Mutations in an antibody Fv directed at a bacterial PH domain-containing protein

The target, a PH domain-containing protein from the Terrabacteria group (possibly one domain of it): MKNVTKDERENWIINIENTASTISSQLGSAVVDGVFQRYGAHSVENLNPSDLPDVFSELYAIEADLR

The starting Fv: VH: EVKLEESGGGLVQPGGSMKLSCAASGFTFSLHKMDWVRQSPEKGLEWVAEITRRLKGYATNYAESVKGRFTISRDDSRSVVYLQMNNLKPEDTGIYYCTGLLSIYWGQGTTLTVSS VL: DIVLTQSPASLAVSLGQRATISCRASESLLSDRYHYLNWFQQKAGQPPKFLIYAASIRGSGVPARFSGSGSGTDFSLIIHPVEEDDTAVYFCQQDVKVPYTFGGGTKLEIK

The site is largely helical and ends at the target's C-terminal R67. The light chain covers target F56 and Y60, chiefly with Y34, Y36 and Y53, while light-chain R33 forms a salt bridge with target E63. The heavy chain lies over target A61, I62 and A64 and reaches the acidic E58 and D65. Residues are numbered sequentially along each chain, not by an antibody convention. All structures and effects on binding described here come from computation, not measurement. Each mutant is built on and compared with the reference, the best design up to that point.

(1) Light-chain Y53→W is predicted to be strongly deleterious. This framework tyrosine lies against target F56, S57 and Y60. The mutant cannot be placed on the target with confidence, so its contacts are unknown, but the larger indole may not fit the space that the phenol ring occupies. The starting design remains the reference.

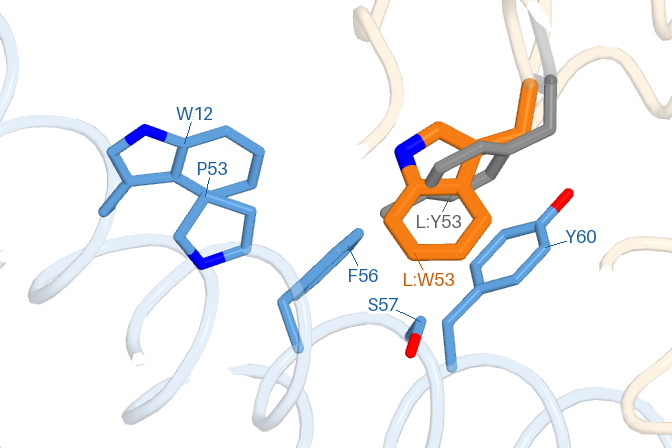
Light-chain Y53→W with target W12, P53, F56, S57 and Y60; in the close-ups the old side chain is gray, the new one orange and the target's residues blue. Here and below, any dashes link polar atoms that lie close in one sampled model; the discussion ignores those that don't recur across predictions.

(2) Heavy-chain T28→H and L55→F, together with light-chain A54→L, are expected to reduce affinity sharply. In the reference, heavy-chain T28 only grazes target R38 and E58, heavy-chain L55 grazes target L27, and light-chain A54 sits against target Y60. No reliable complex emerges for the mutant. Crowding of Y60 by the leucine is plausible, although the mutations cannot be separated here. None is kept.

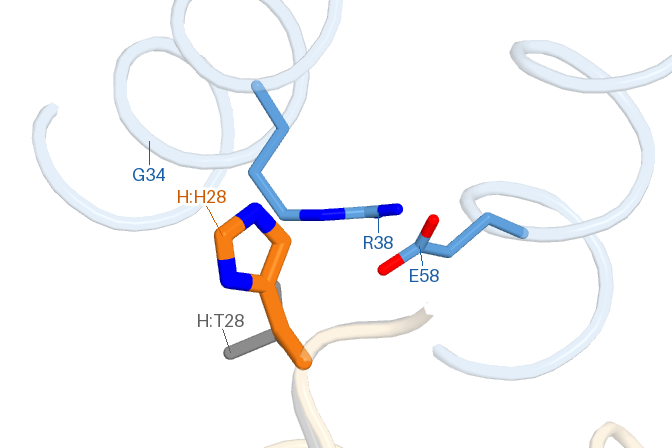
Heavy-chain T28→H, laid onto the earlier design's pose, with target G34, R38 and E58.

(3) With heavy-chain T28→D and Y58→G and light-chain D95→R, the modelled interaction gets stronger. In CDR-H1, D28 turns a marginal contact with target R38 into a salt bridge, though it also comes near the like-charged target E58. Heavy-chain position 58 has no steady contact before or after, and light-chain position 95 keeps its backbone hydrogen bond to target R67. Elsewhere, heavy-chain K33 gains a salt bridge to target D65 and light-chain S31 meets R67, while heavy-chain H32 loses its hydrogen bond to E58. Better charge pairing may explain the gain, but no single mutation can be credited. This mutant becomes the reference.

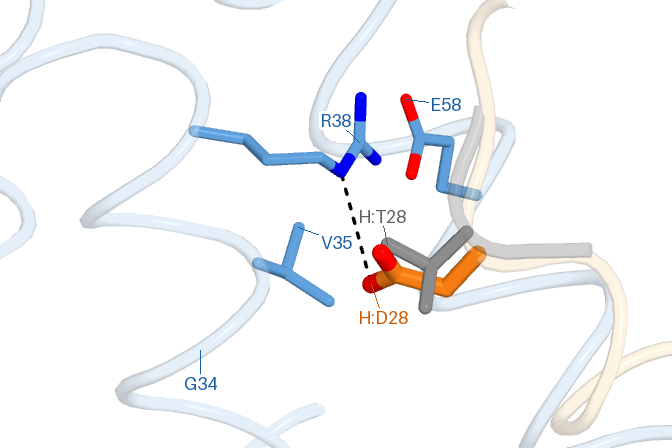
Heavy-chain T28→D with target G34, V35, R38 and E58.

(4) The mutant carrying heavy-chain G26→T and light-chain Y53→F is predicted to bind more weakly. The backbone hydrogen bond from heavy-chain position 26 to target R38 disappears. Heavy-chain L31 and H32 also lose their packing against target I62 and E58, respectively, and light-chain S31 no longer lies against target R67. The phenylalanine retains the tyrosine's contacts with target F56, S57 and Y60. The cost may therefore come from a disturbed CDR-H1, though the missing hydroxyl cannot be excluded. The reference is unchanged.

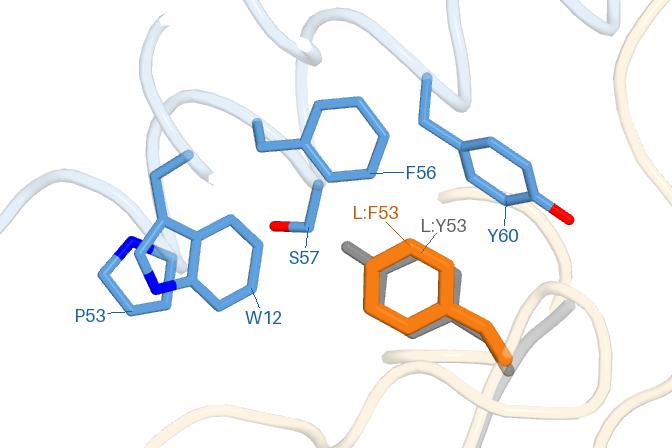
Light-chain Y53→F with target W12, P53, F56, S57 and Y60.

(5) Combining heavy-chain L31→F with light-chain S31→D and Y34→D makes the modelled interaction much weaker. In the reference, heavy-chain L31 rests on target V31 and I62, and light-chain S31 hydrogen-bonds to target R67. Light-chain Y34 hydrogen-bonds to target T19 and lies against F56 and Y60. The mutant's binding mode is unresolved. Exchanging that ring for a carboxylate beside two aromatic residues seems the likeliest liability, and all three mutations are discarded.

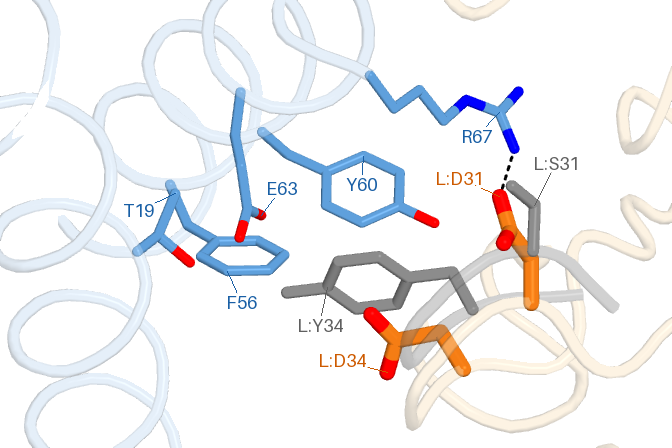
Light-chain Y34→D and S31→D with target T19, F56, Y60, E63 and R67.

(6) Heavy-chain F27→D and I104→D with light-chain Y53→V are predicted to be highly deleterious. The two heavy-chain residues make only glancing contact, with target R38 and S57 respectively, whereas light-chain Y53 spans target F56, S57 and Y60. No dependable pose is obtained. Valine may be too short to cover that surface, and the aspartates put charge at hydrophobic positions that may support the antibody's own loops. The reference stands.

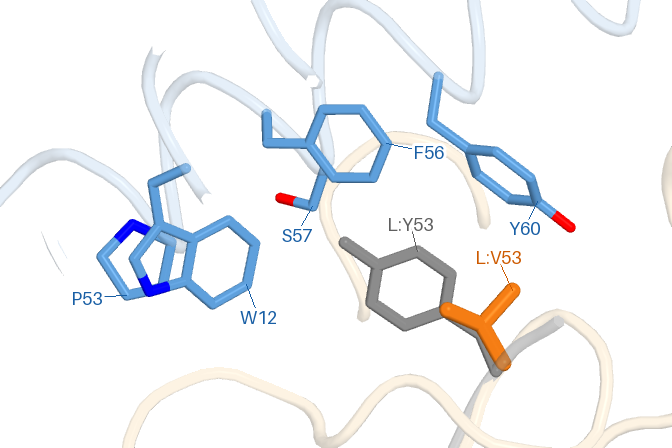
Light-chain Y53→V, laid onto the earlier design's pose, with target W12, P53, F56, S57 and Y60.

(7) Heavy-chain L55→V is predicted to be neutral. Neither side chain makes steady contact with the target from this CDR-H2 position, so shortening it presumably costs little. Leucine is retained.

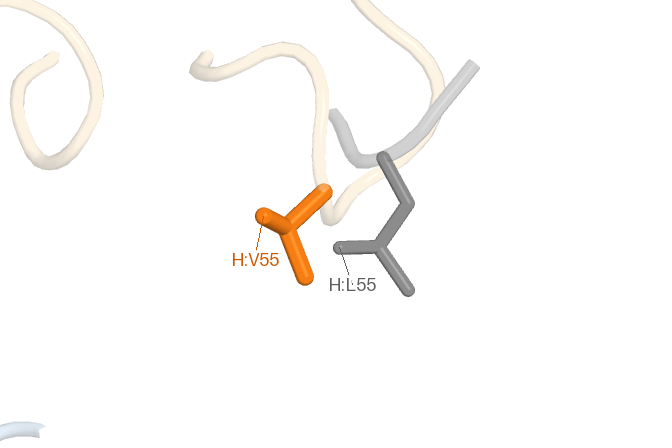
Heavy-chain L55→V, with no target residue close enough to be drawn.

(8) Heavy-chain Y105→F paired with light-chain R33→S is expected to reduce affinity. The arginine, in CDR-L1, hydrogen-bonds to target T22 and forms a salt bridge with E63; serine reaches neither. Heavy-chain position 105 gives up only a faint contact with target D54 and S57. Packing of heavy-chain L102 on target A64 and of light-chain S31 on target R67 is also lost. Removal of the arginine is the more probable cause, though it is not tested alone. Neither mutation is kept.

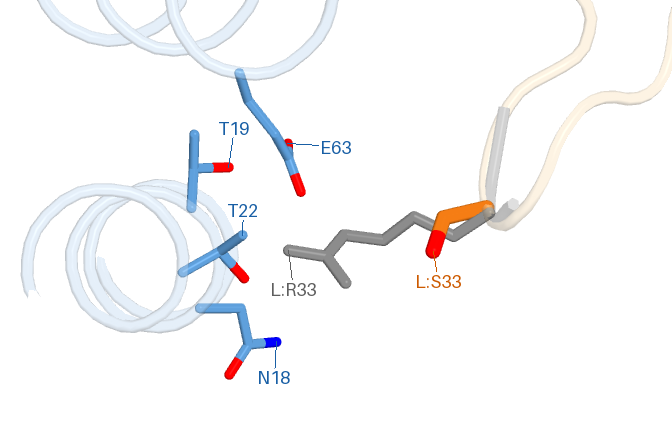
Light-chain R33→S with target N18, T19, T22 and E63.

(9) Heavy-chain L102→Q is predicted to be beneficial. This CDR-H3 residue still lies against target Y60, A61 and A64, and its amide adds a hydrogen bond to target D65. Glutamine appears to suit the boundary between a nonpolar patch and an acidic residue, since it can pack with its methylene groups and donate a hydrogen bond from its tip. The gain comes despite lost packing between light-chain S31 and target R67, and the mutant becomes the reference.

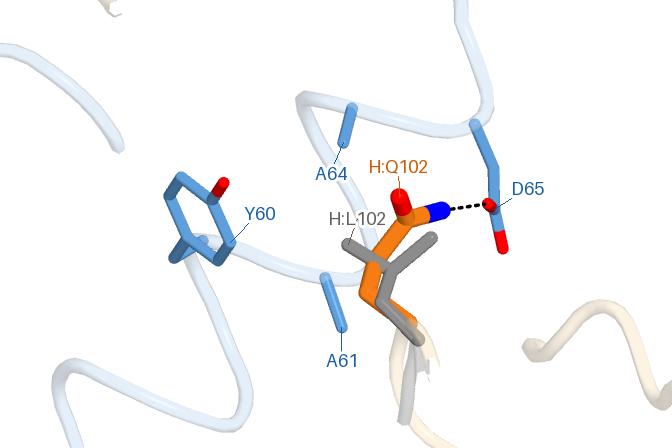
Heavy-chain L102→Q with target Y60, A61, A64 and D65.

(10) When heavy-chain G26→P is combined with light-chain S31→H and R58→E, the modelled interaction gets weaker. The light-chain contacts look improved: H31 packs against target R67, and position 58 trades a like-charge approach to target K2 for a salt bridge. Heavy-chain P26, like the glycine, only brushes target R38, but nearby D28 loses its salt bridge to that residue. As with threonine in mutant 4, replacing the glycine may restrict CDR-H1, although the contacts do not settle the cause. The reference is retained.

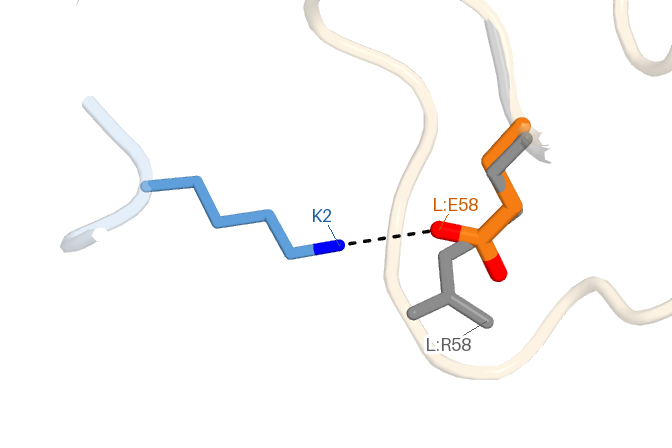
Light-chain R58→E with target K2.

(11) The light-chain Y53→I mutant is predicted to bind more weakly. Isoleucine still touches target F56 and Y60 but loses S57, which heavy-chain I104 now contacts. With both isoleucine and tryptophan unfavorable as single mutations, the position seems to need the size and flat shape of tyrosine, not simply a hydrophobic group. Tyrosine stays.

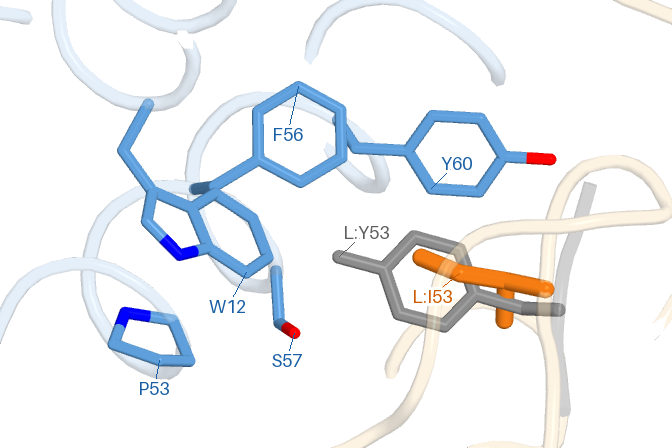
Light-chain Y53→I with target W12, P53, F56, S57 and Y60.

(12) Heavy-chain K33→G with light-chain G59→F leaves predicted affinity about the same. Glycine gives up the lysine's packing on target D65 but preserves the hydrogen bond, which is made by the backbone. In CDR-L2, F59 gains a contact with target S57, while heavy-chain D28 moves away from target R38 and E58. These changes may offset one another, or each may matter little. The pair is not carried forward.

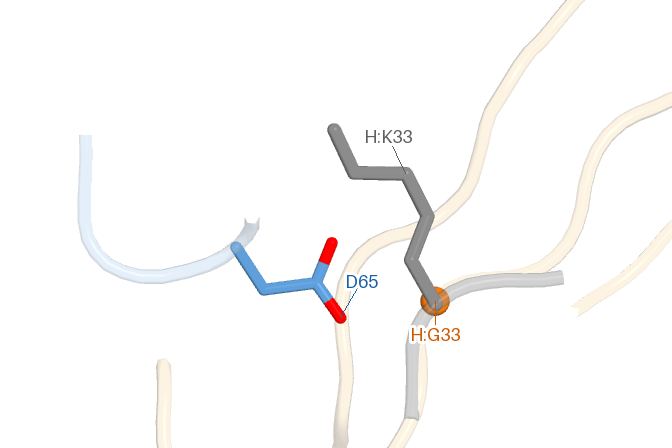
Heavy-chain K33→G with target D65.

(13) Heavy-chain K33→G and light-chain G59→F, now joined by light-chain S31→D, are predicted to be neutral. The contact changes of mutant 12 recur, and the added aspartate forms a salt bridge with target R67. That bridge brings no evident benefit, perhaps because neighboring light-chain D32 now approaches the like-charged target E63. Its tolerance here also suggests that S31→D was not the main problem in mutant 5. The reference does not change.

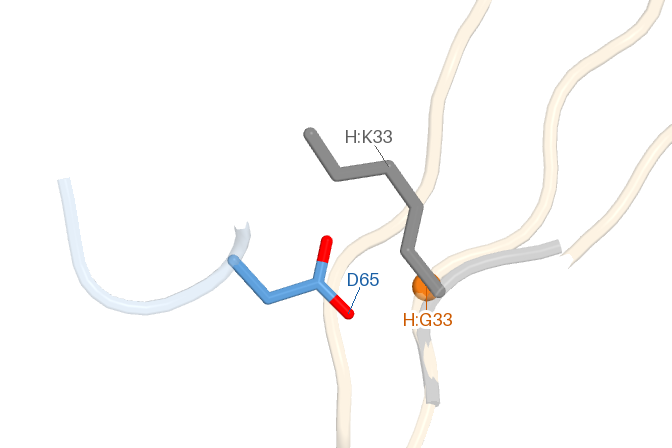
Heavy-chain K33→G with target D65.

(14) For heavy-chain R53→P with light-chain S31→D, the modelled interaction is essentially unchanged. In CDR-H2, proline loses the arginine's contact with target L27 and only skims D65, while heavy-chain K56 comes to rest on target L66. Light-chain D31 again pairs with target R67 without a net gain, suggesting that this salt bridge is worth little. The mutant is set aside.

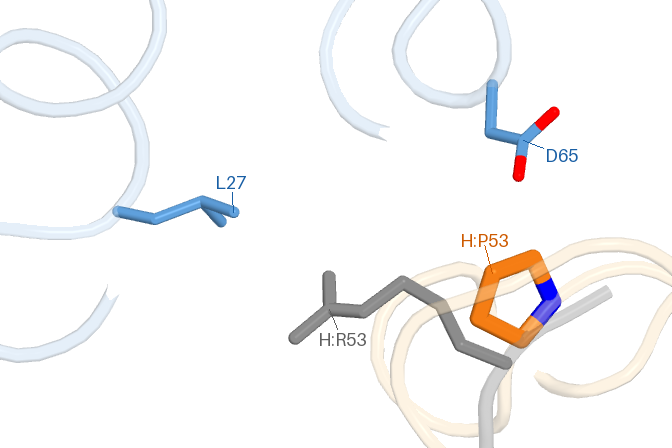
Heavy-chain R53→P with target L27 and D65.

(15) Heavy-chain R53→P together with heavy-chain I104→M is expected to enhance affinity. Where the isoleucine of CDR-H3 hardly reaches target S57, the longer, flexible methionine packs against both S57 and Y60. P53 again only skims target D65, while heavy-chain L55 and K56 settle on target L27 and L66, and heavy-chain H32 gains a hydrogen bond to D65. Since the proline brought no gain in mutant 14, methionine is the likelier contributor, though it is never tested alone. Heavy-chain D28 loses its salt bridge to target R38, which thus appears dispensable. This mutant becomes the reference.

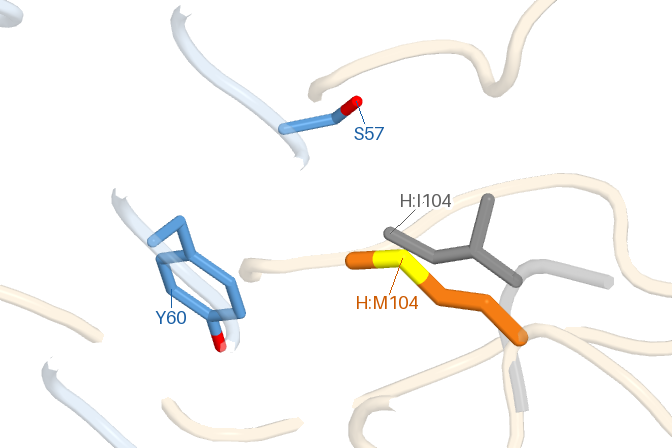
Heavy-chain I104→M with target S57 and Y60.

(16) With heavy-chain H32→K and light-chain R33→M and Y34→L, the Fv is predicted to bind far more weakly. Each original residue combines packing with polar contacts. Heavy-chain H32 engages target A61, I62 and D65; light-chain R33 engages target N18, T22 and E63; and light-chain Y34 engages target T19, F56 and Y60. The mutant has no well-defined pose, so the loss cannot be apportioned. Methionine and leucine cannot reproduce those polar contacts, however, and the result agrees with mutants 5 and 8. The reference is kept.

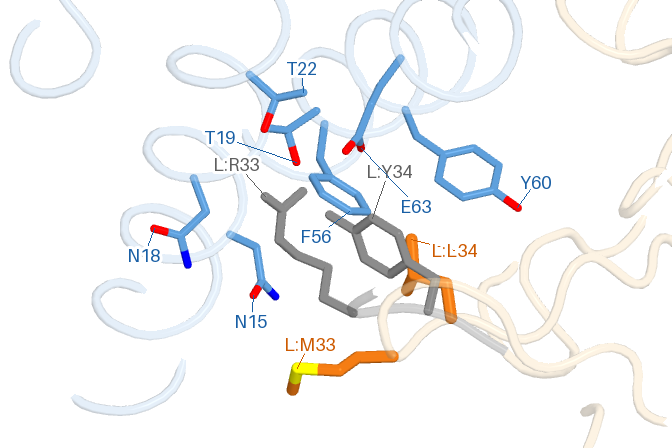
Light-chain Y34→L and R33→M with target N15, N18, T19, T22, F56, Y60 and E63.

(17) Heavy-chain L55→F is predicted to be neutral. The ring extends the leucine's contact with target L27 to I62, D65 and L66. Among other heavy-chain residues, K33 gains a salt bridge to D65, P53 packs against it, and Q102 hydrogen-bonds to the backbone of target A61. In exchange, H32 and the K33 backbone lose their hydrogen bonds to D65, and K56 leaves L66. The added surface seems to rearrange the interface without improving it, and leucine is retained.

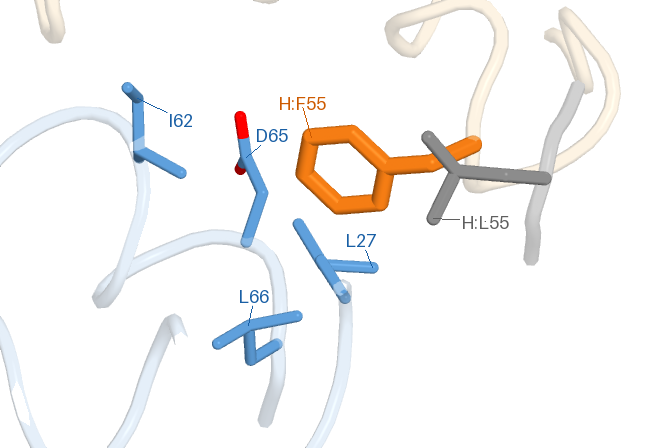
Heavy-chain L55→F with target L27, I62, D65 and L66.

The best design overall is mutant 15, which carries heavy-chain T28→D, R53→P, Y58→G, L102→Q and I104→M and light-chain D95→R. Its interface is modelled with confidence, and it is predicted to bind far more tightly than the starting Fv.

The final Fv: VH: EVKLEESGGGLVQPGGSMKLSCAASGFDFSLHKMDWVRQSPEKGLEWVAEITPRLKGGATNYAESVKGRFTISRDDSRSVVYLQMNNLKPEDTGIYYCTGLQSMYWGQGTTLTVSS VL: DIVLTQSPASLAVSLGQRATISCRASESLLSDRYHYLNWFQQKAGQPPKFLIYAASIRGSGVPARFSGSGSGTDFSLIIHPVEEDDTAVYFCQQRVKVPYTFGGGTKLEIK

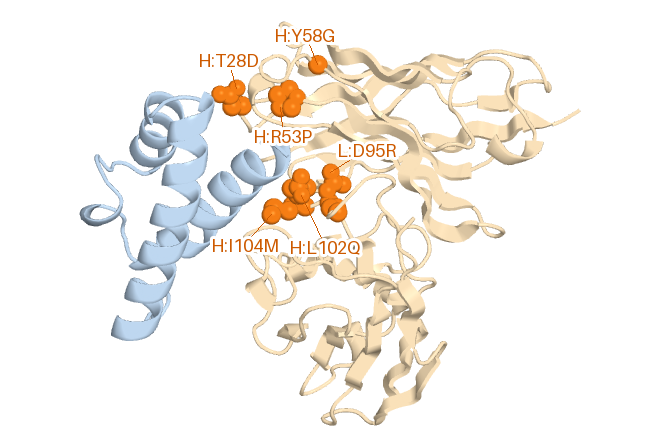
The whole final complex, with the target pale blue, the binder pale orange and the side chains that differ from the start shown as orange spheres.

The predictions favor a binder that closely covers target F56, S57 and Y60, using tyrosines at light-chain 34 and 53, probably a small residue at light-chain 54, and a flexible nonpolar side chain such as methionine at heavy-chain 104. Around that patch, they favor arginine at light-chain 33 for target T22 and E63. At heavy-chain 102 they favor glutamine, which both packs on target A61 and A64 and hydrogen-bonds to D65, and heavy-chain H32 plays a similar dual role. Target R67 is held by the backbone of light-chain 95 and 96 and by light-chain S31 and Y36.

The predictions argue against resizing light-chain Y53 and, less directly, against replacing light-chain R33 or Y34 or heavy-chain G26, or introducing aspartate at hydrophobic positions. Extra salt bridges to target K2 or R67 and a different hydrophobic residue at heavy-chain 55 bring no predicted gain in the mutants examined.